# Side-chain preferences of a nanobody against a YcfA family protein

The target is a bacterial YcfA family protein.

Target sequence: MSNIPVLKPQEVVRILENLEFVEVRQKGSHRQFRHEDGRATTVPFHKGRDISPKLLRQIASDIELTVEAMLEAR

Starting nanobody, numbered sequentially: QVQLVESGGGMVQPGGSLRLSCAASGFTSRLYRDSWVRRAPGKGPEWVSYIRSRTGSTDYADSVKGRFTISRDNAKNTLYLQMNSLKPEDTALYYCAREDLVRPRGSNPIWGQGTQVTVSS

Here is the predicted structure of the unmutated complex.
Amino acid sequence: MSNIPVLKPQEVVRILENLEFVEVRQKGSHRQFRHEDGRATTVPFHKGRDISPKLLRQIASDIELTVEAMLEAR
Amino acid sequence: QVQLVESGGGMVQPGGSLRLSCAASGFTSRLYRDSWVRRAPGKGPEWVSYIRSRTGSTDYADSVKGRFTISRDNAKNTLYLQMNSLKPEDTALYYCAREDLVRPRGSNPIWGQGTQVTVSS
């Protein structure tokens, strides 16, 4: 996969929920998600802003999956 | 405890067919990828095919496209590899593997023990 998609924050939240992450805190526009095994990540939820490929890579790294594997949970 | 058990290997003449099975038990995650990987004598592991649990979509190594078909029977929790037009270079120990996408820590993927496929005249 040579091109990582741009996703809406709601799509990323759905992926995290399908991977059994739960939202544990929201501070401003940032929503924090945690898995029972201790992995955690944060999703910015700014009106009109999508999640850049760079940020999507960071989220995938936080949850210890490749972007490709993460996208299978769409 | 999770387990994958392969079966269906054996000896076959070139041009023949075999169907491998991989029975899964004890898995609880709803999101995973199932794969077939083979190890030929004196060589490292070679990915053969995978199937995604969520979409059912598949992919194949170029060396097996058109000859091998991966499939799953969800009711039996069993992965299959239909191998047609077998060649001597398909001789290998064939493993199934399941990659848990929900809980990637620890042992991931989980591997079966392998089933031997031998293609010779």
């Amino acid at each position: 996969m040579s091109n990582i998609p741009v996703l809406k924050p709601q799509e990323v939240v759905r992926i995290l929920e399908n991977l059994e992450f739960v939202e544990v805190r929201q501070k401003g526009s940032h929503r924090q998600f945690r898995h029972e095994d201790g992995r955690a990540t944060t999703v910015p939820f700014h009106k009109g802003r999508d999640i850049s490929p760079k940020l999507l890579r960071q989220i995938a790294s936080d949850i210890e999956l490749t972007v490709e594997a993460m996208l299978e949970a769409r | 405890q999770v387990q994958l058990v392969e079966s269906g290997g054996g000896m076959v003449q070139p041009g023949g067919s075999l169907r491998l099975s991989c029975a899964a038990s004890g898995f609880t995650s709803r999101l995973y990828r199932d794969s077939w990987v083979r190890r030929a004598p004196g060589k490292g592991p070679e990915w053969v095919s995978y199937i995604r649990s969520r979409t059912g979509s598949t992919d194949y190594a170029d060396s097996v496209k058109g000859r091998f078909t991966i499939s799953r029977d969800n009711a039996k929790n069993t992965l299959y590899l239909q191998m047609n037009s077998l060649k001597p270079e398909d001789t290998a120990l064939y493993y199934c593997a399941r990659e848990d996408l929900v809980r990637p820590r620890g042992s991931n993927p989980i591997w079966g023990q392998g089933t031997q496929v031998t293609v010779s005249s």

All structures are predicted, and every judgement of binding is computed from them rather than measured.

## The CDR3 loop

The effect on predicted binding of changing binder valine 102 to alanine is a reduction, judged against the template (the best design so far, here the starting nanobody). Val102 rests against target Leu19 and Glu20, while its backbone hydrogen-bonds to target His35 and Arg39. The variant cannot be placed reliably, so a need for valine's bulk is only an inference.

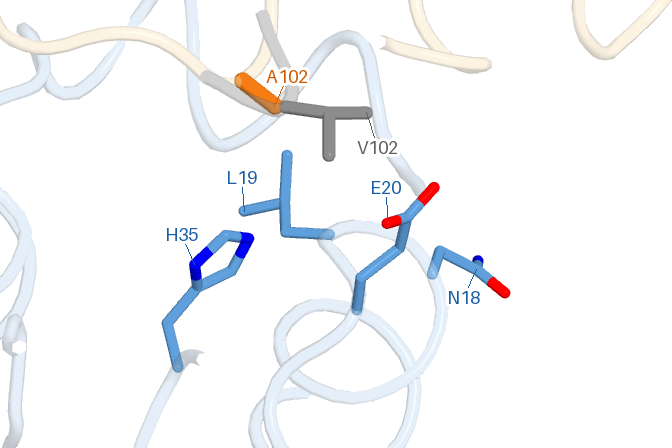
Valine 102 to alanine, with the old side chain gray, the new one orange, and target Leu19, Glu20 and His35 blue. Dashes in these pictures mark polar contacts in a single prediction; the text counts only contacts that most of the models share.

With arginine 105 changed to leucine, the binder's modelled grip is looser than before. Arg105 forms a salt bridge with target Glu64 and hydrogen-bonds to the backbone of target Asp37, despite the nearby positive charge of target Arg39. Leucine can supply neither polar interaction, although this design's binding geometry is uncertain.

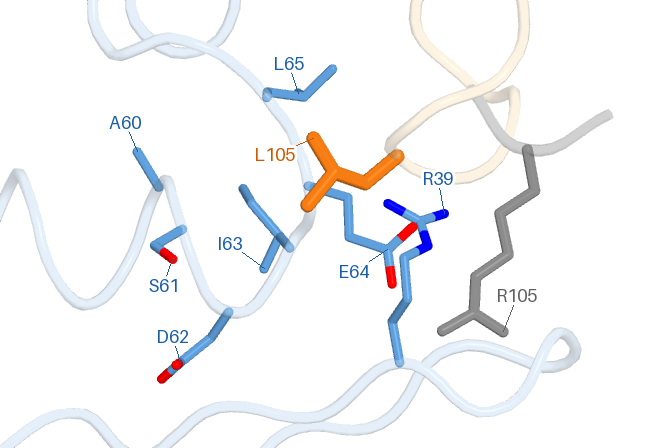
Arginine 105 to leucine, overlaid on the template's pose near target Arg39, Glu64 and Leu65.

Once arginine 103 is changed to glycine, the binder is expected to hold the target more loosely than the template does. Arg103 pairs with target Glu20 and Glu36, two acidic loop residues. Glycine removes the charge and adds flexibility, but no dependable pose emerges to show which matters more.

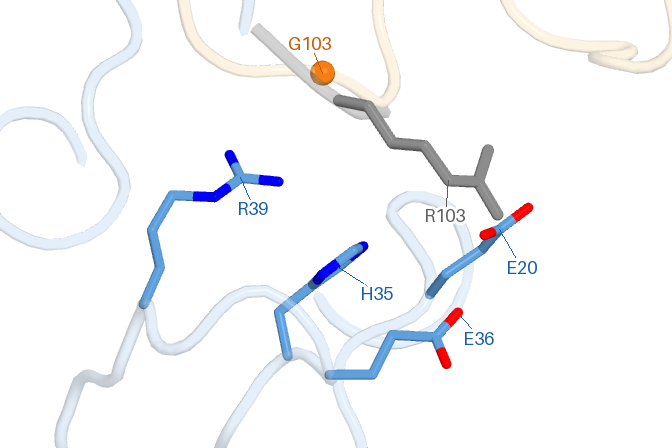
Arginine 103 to glycine, with target Glu20 and Glu36.

## CDR2 and position 105

Modelling suggests that changing arginine 52 to serine gains the binder affinity. Arg52 lies against Glu72, on a target helix, and forms a salt bridge with it. Ser52 hydrogen-bonds to that glutamate instead, and binder Arg33 acquires a salt bridge with target Glu68. A small hydroxyl group may suit a site where two arginines previously shared one carboxylate. This design becomes the template.

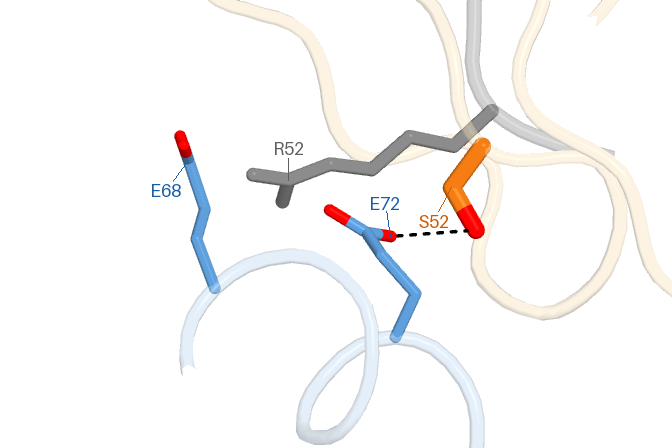
Arginine 52 to serine, with target Glu68 and Glu72.

The computed effect of changing binder arginine 105 to lysine is a reduction in binding. The charge is preserved, yet the complex cannot be modelled with confidence. Arginine's broad guanidinium group, with several hydrogen-bond donors, may be needed to engage target Asp37 and Glu64 together.

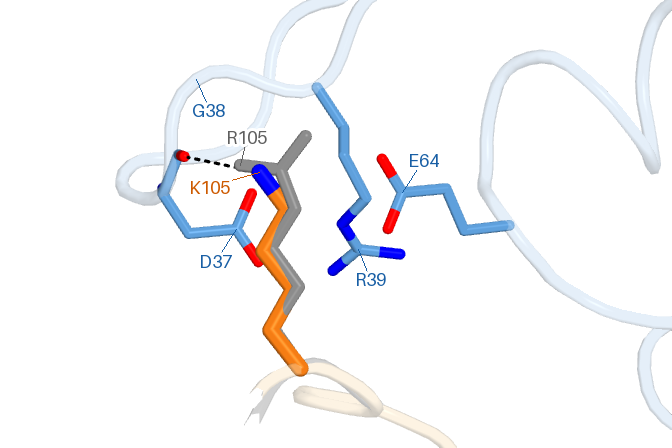
Arginine 105 to lysine, with target Asp37, Arg39 and Glu64.

With threonine 55 changed to leucine, the binder's predicted grip is far tighter than before. Thr55 only grazes target Glu72, whereas Leu55 lies against both Glu72 and Arg74. Even charged residues have nonpolar methylene groups, which the longer leucine plausibly covers. Binder Ser57 also gains a hydrogen bond to target Glu72, while binder Arg33 stops packing against it. Leu55 joins Ser52 in the template.

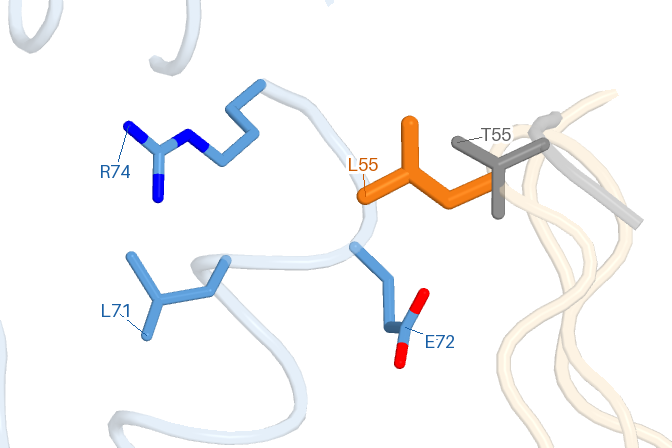
Threonine 55 to leucine, with target Leu71, Glu72 and Arg74.

Once leucine 55 is changed to serine, the binder is expected to grip far more loosely than the template. Ser55 scarcely reaches target Glu72 and loses target Arg74, and the hydrogen bond from binder Ser57 disappears. Serine thus resembles threonine, supporting the inference that this position rewards nonpolar reach.

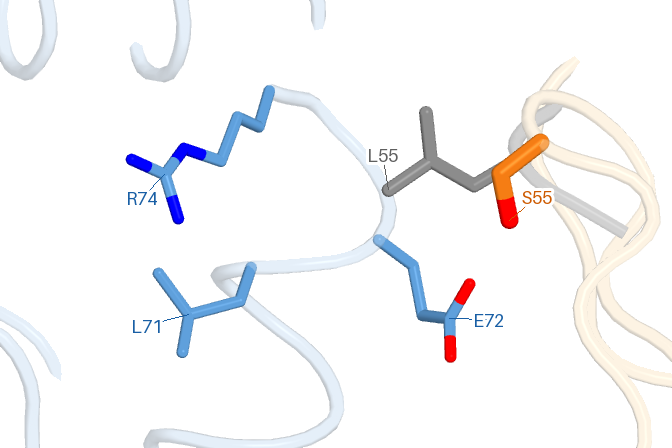
Leucine 55 to serine, with target Leu71, Glu72 and Arg74.

On the present template, modelling suggests that changing arginine 105 to leucine again costs the binder affinity. This time the contacts can be read: Leu105 leans on target Glu64, without the salt bridge or the contacts with target Asp37 and Arg39. Packing alone appears to be an inadequate replacement.

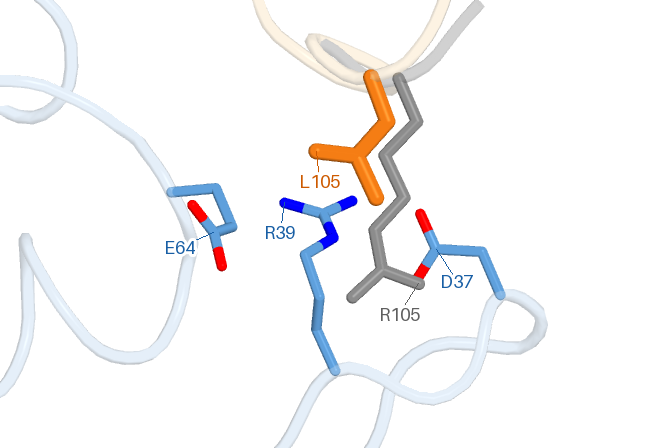
Arginine 105 to leucine, with target Asp37, Arg39 and Glu64.

## CDR3 and the CDR2 contacts near the target's C-terminus

The joint effect of changing binder valine 102 to asparagine and arginine 105 to valine is a large reduction in predicted binding. Asn102 hydrogen-bonds to target Arg39 and the Leu19 backbone, but valine's backbone bonds are gone. Val105 touches target Leu65 and exchanges the salt bridge with target Glu64 for a bond between backbones. Binder Arg103 also loses both salt bridges. This design alone cannot apportion the loss between its substitutions.

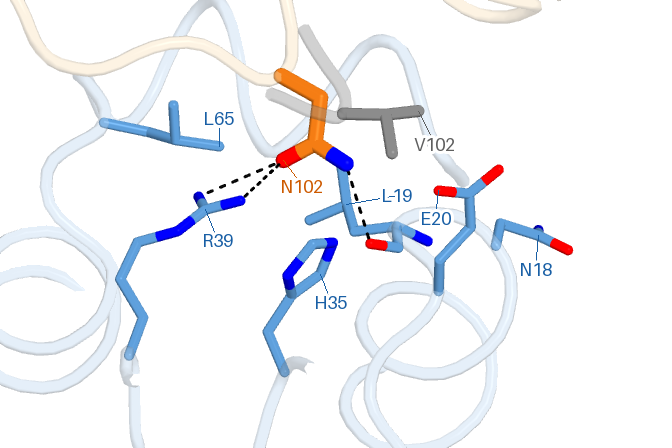
Valine 102 to asparagine, with target Leu19, Glu20, His35 and Arg39.

With arginine 54 changed to leucine, the binder's modelled grip is far looser than before. Leu54 still meets target Ala73, but the hydrogen bond to the backbone of target Arg74 is lost. Binder Leu31 and Leu101 also lose contact with target Ala73 and Glu72, respectively, suggesting that Arg54 helps seat the other loops.

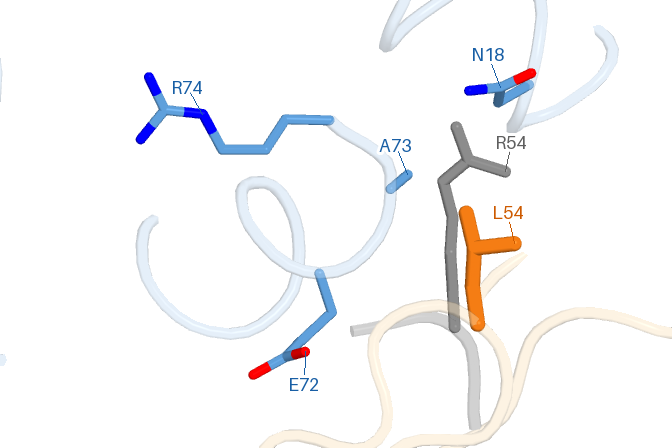
Arginine 54 to leucine, with target Glu72, Ala73 and Arg74.

Once arginine 54 is changed to isoleucine, the binder is predicted to hold far more loosely than the template. Ile54 keeps no stable contact with the target, and binder Ser57 loses its bond to target Glu72. Both aliphatic replacements point to a need for arginine's length and hydrogen bonding.

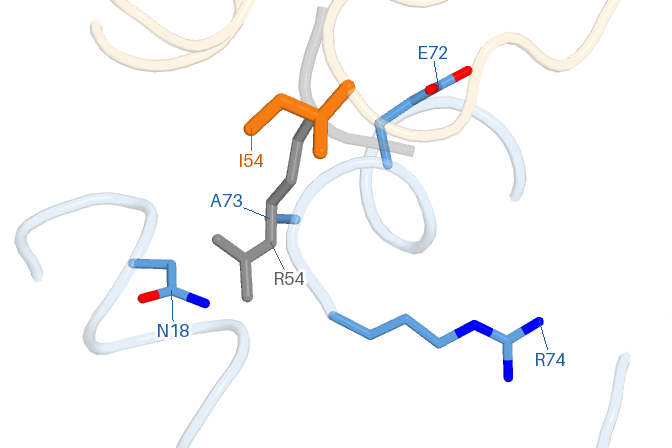
Arginine 54 to isoleucine, with target Glu72, Ala73 and Arg74.

Modelling suggests that, upon changing serine 52 to isoleucine and valine 102 to alanine, the binder loses a great deal of affinity. No trustworthy pose is obtained. Isoleucine lacks a hydroxyl to offer target Glu72, and Ala102 is unfavorable alone on the starting template, but their shares in this result are unknown.

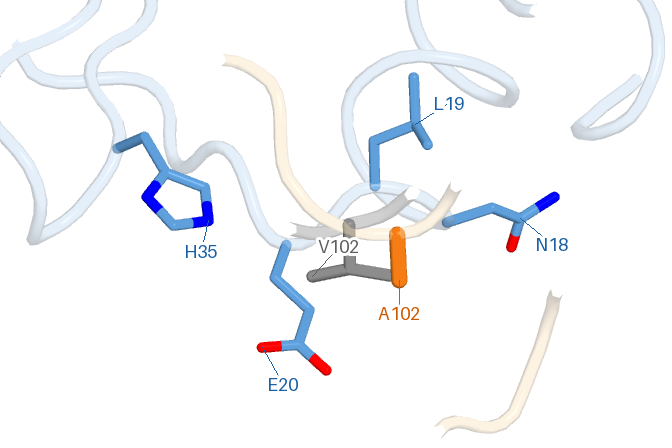
Valine 102 to alanine, overlaid on the template's pose near target Leu19, Glu20 and His35.

The combined effect of changing binder valine 102 to glycine and proline 104 to alanine is a large reduction in computed binding. In the template, Val102 covers target Leu19 and Glu20, and Pro104 sits against target Arg39 and Leu65. Both substitutions remove nonpolar surface and free the backbone, which may disorder CDR3, though the variant's placement is too uncertain to confirm this.

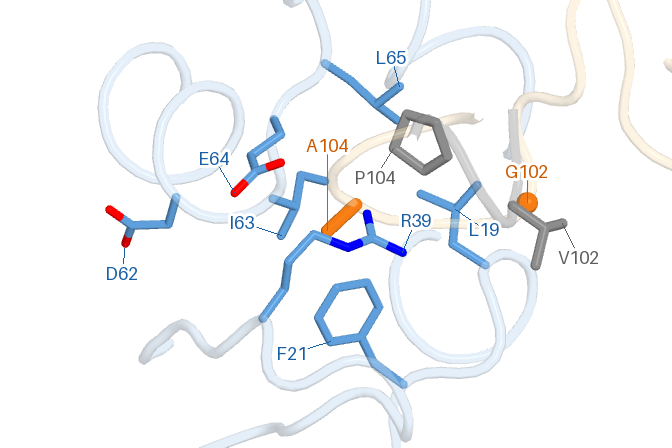
Valine 102 to glycine and proline 104 to alanine, overlaid on the template's pose near target Leu19, Arg39 and Leu65.

With only valine 102 changed to asparagine, the binder's predicted grip is looser than before. Asn102 hydrogen-bonds to target Leu19 and Arg39 but gives up target Glu20 and His35. Binder Arg103 again loses both salt bridges, so Asn102 suffices for that disruption, which its new bonds apparently do not offset. The larger loss in the earlier pairing suggests an additional cost from Val105.

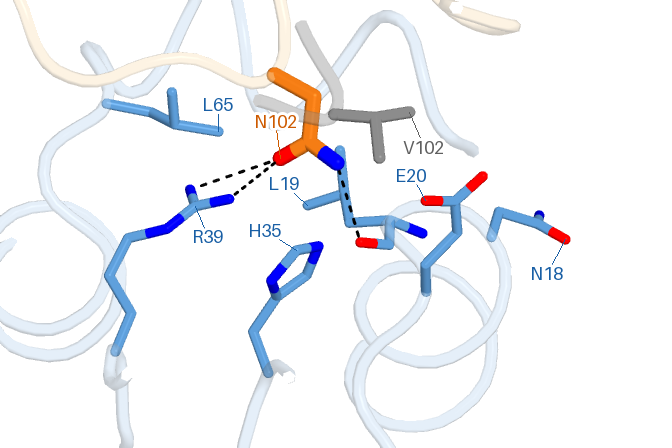
Valine 102 to asparagine, with target Leu19, Glu20, His35 and Arg39.

## Contacts across the three loops

Once leucine 31 is changed to valine and leucine 101 to phenylalanine, the binder is expected to grip more tightly than the template. In CDR1, Val31 keeps target Ala73 and trades target Asn18 for Leu19 and Glu72. Phe101 retains leucine's contact with target Glu72 and extends to Leu65 and Ala69, plausibly because its ring covers more nonpolar surface. Binder Arg33 gains a salt bridge with target Glu72, and binder Arg54 a bond to the backbone of target Ala73, while binder Ser57 loses its hydrogen bond. Neither substitution is tested alone, and both enter the template.

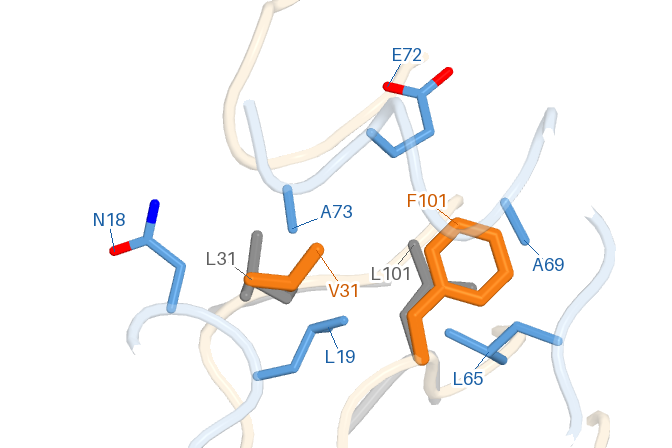
Leucine 31 to valine and leucine 101 to phenylalanine, with target Leu19, Leu65, Ala69, Glu72 and Ala73.

Modelling suggests that changing arginine 103 to glutamate lowers the binder's affinity. The salt bridges with target Glu20 and Glu36 vanish, and the new carboxylate lies close to Glu20, probably turning attraction into repulsion.

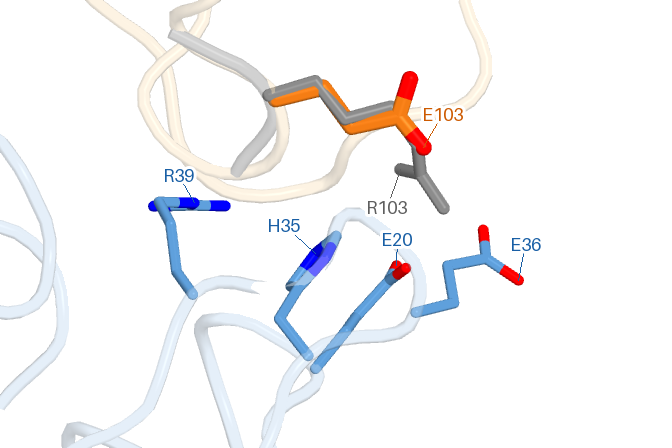
Arginine 103 to glutamate, with target Glu20 and Glu36.

Judged against the template, the effect of changing binder leucine 55 to glutamine and proline 104 to tyrosine is a large reduction in predicted binding. Gln55 exchanges packing against target Glu72 for a hydrogen bond to the backbone of target Arg74. Tyr104 loses target Arg39 and only brushes Leu65. Binder Ser52 and Arg103 also lose their links to target Glu72 and Glu20, respectively. Either substitution, or both, could be responsible.

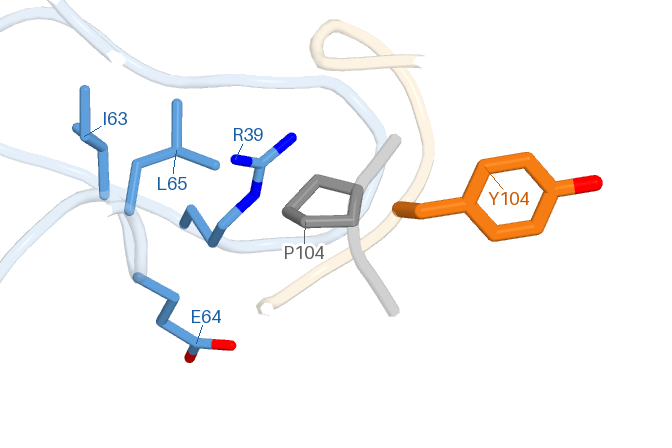
Proline 104 to tyrosine, with target Arg39, Glu64 and Leu65.

## The interface as a whole

The best design carries four substitutions: leucine 31 to valine, arginine 52 to serine, threonine 55 to leucine and leucine 101 to phenylalanine. It is predicted to bind far better than the starting nanobody, through a confidently modelled interface.

Final sequence: QVQLVESGGGMVQPGGSLRLSCAASGFTSRVYRDSWVRRAPGKGPEWVSYISSRLGSTDYADSVKGRFTISRDNAKNTLYLQMNSLKPEDTALYYCAREDFVRPRGSNPIWGQGTQVTVSS

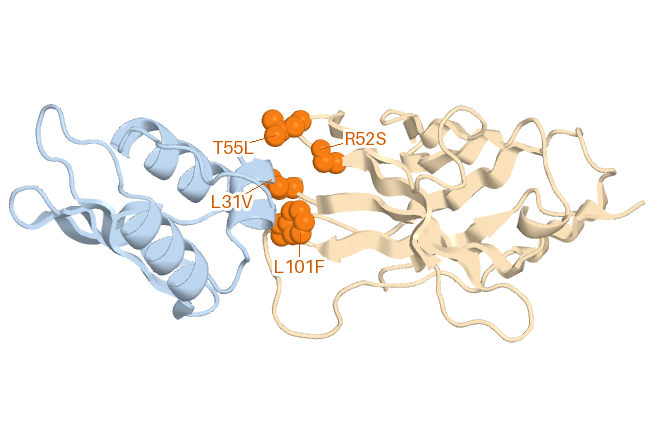
The final complex, with the target pale blue, the binder pale orange and the substituted side chains as orange spheres.

Around target Glu72 and the neighboring chain end, the predictions favor nonpolar packing combined with well-placed polar groups. The binder does best with a small hydroxyl at 52, leucine rather than a short polar residue at 55, and arginine rather than an aliphatic residue at 54. Val31 and Phe101 are favored as a pair, while Arg33, which is never varied, complements target Glu68 and Glu72.

Further along CDR3, the predictions favor keeping the branched, nonpolar Val102 against target Leu19, the positive Arg103 beside target Glu20 and Glu36, and Arg105 between target Asp37 and Glu64. Binder Pro104 also seems worth keeping, although it is changed only in paired substitutions. They disfavor smaller or polar residues at 102, removal or reversal of the charge at 103, and aliphatic residues or even lysine at 105.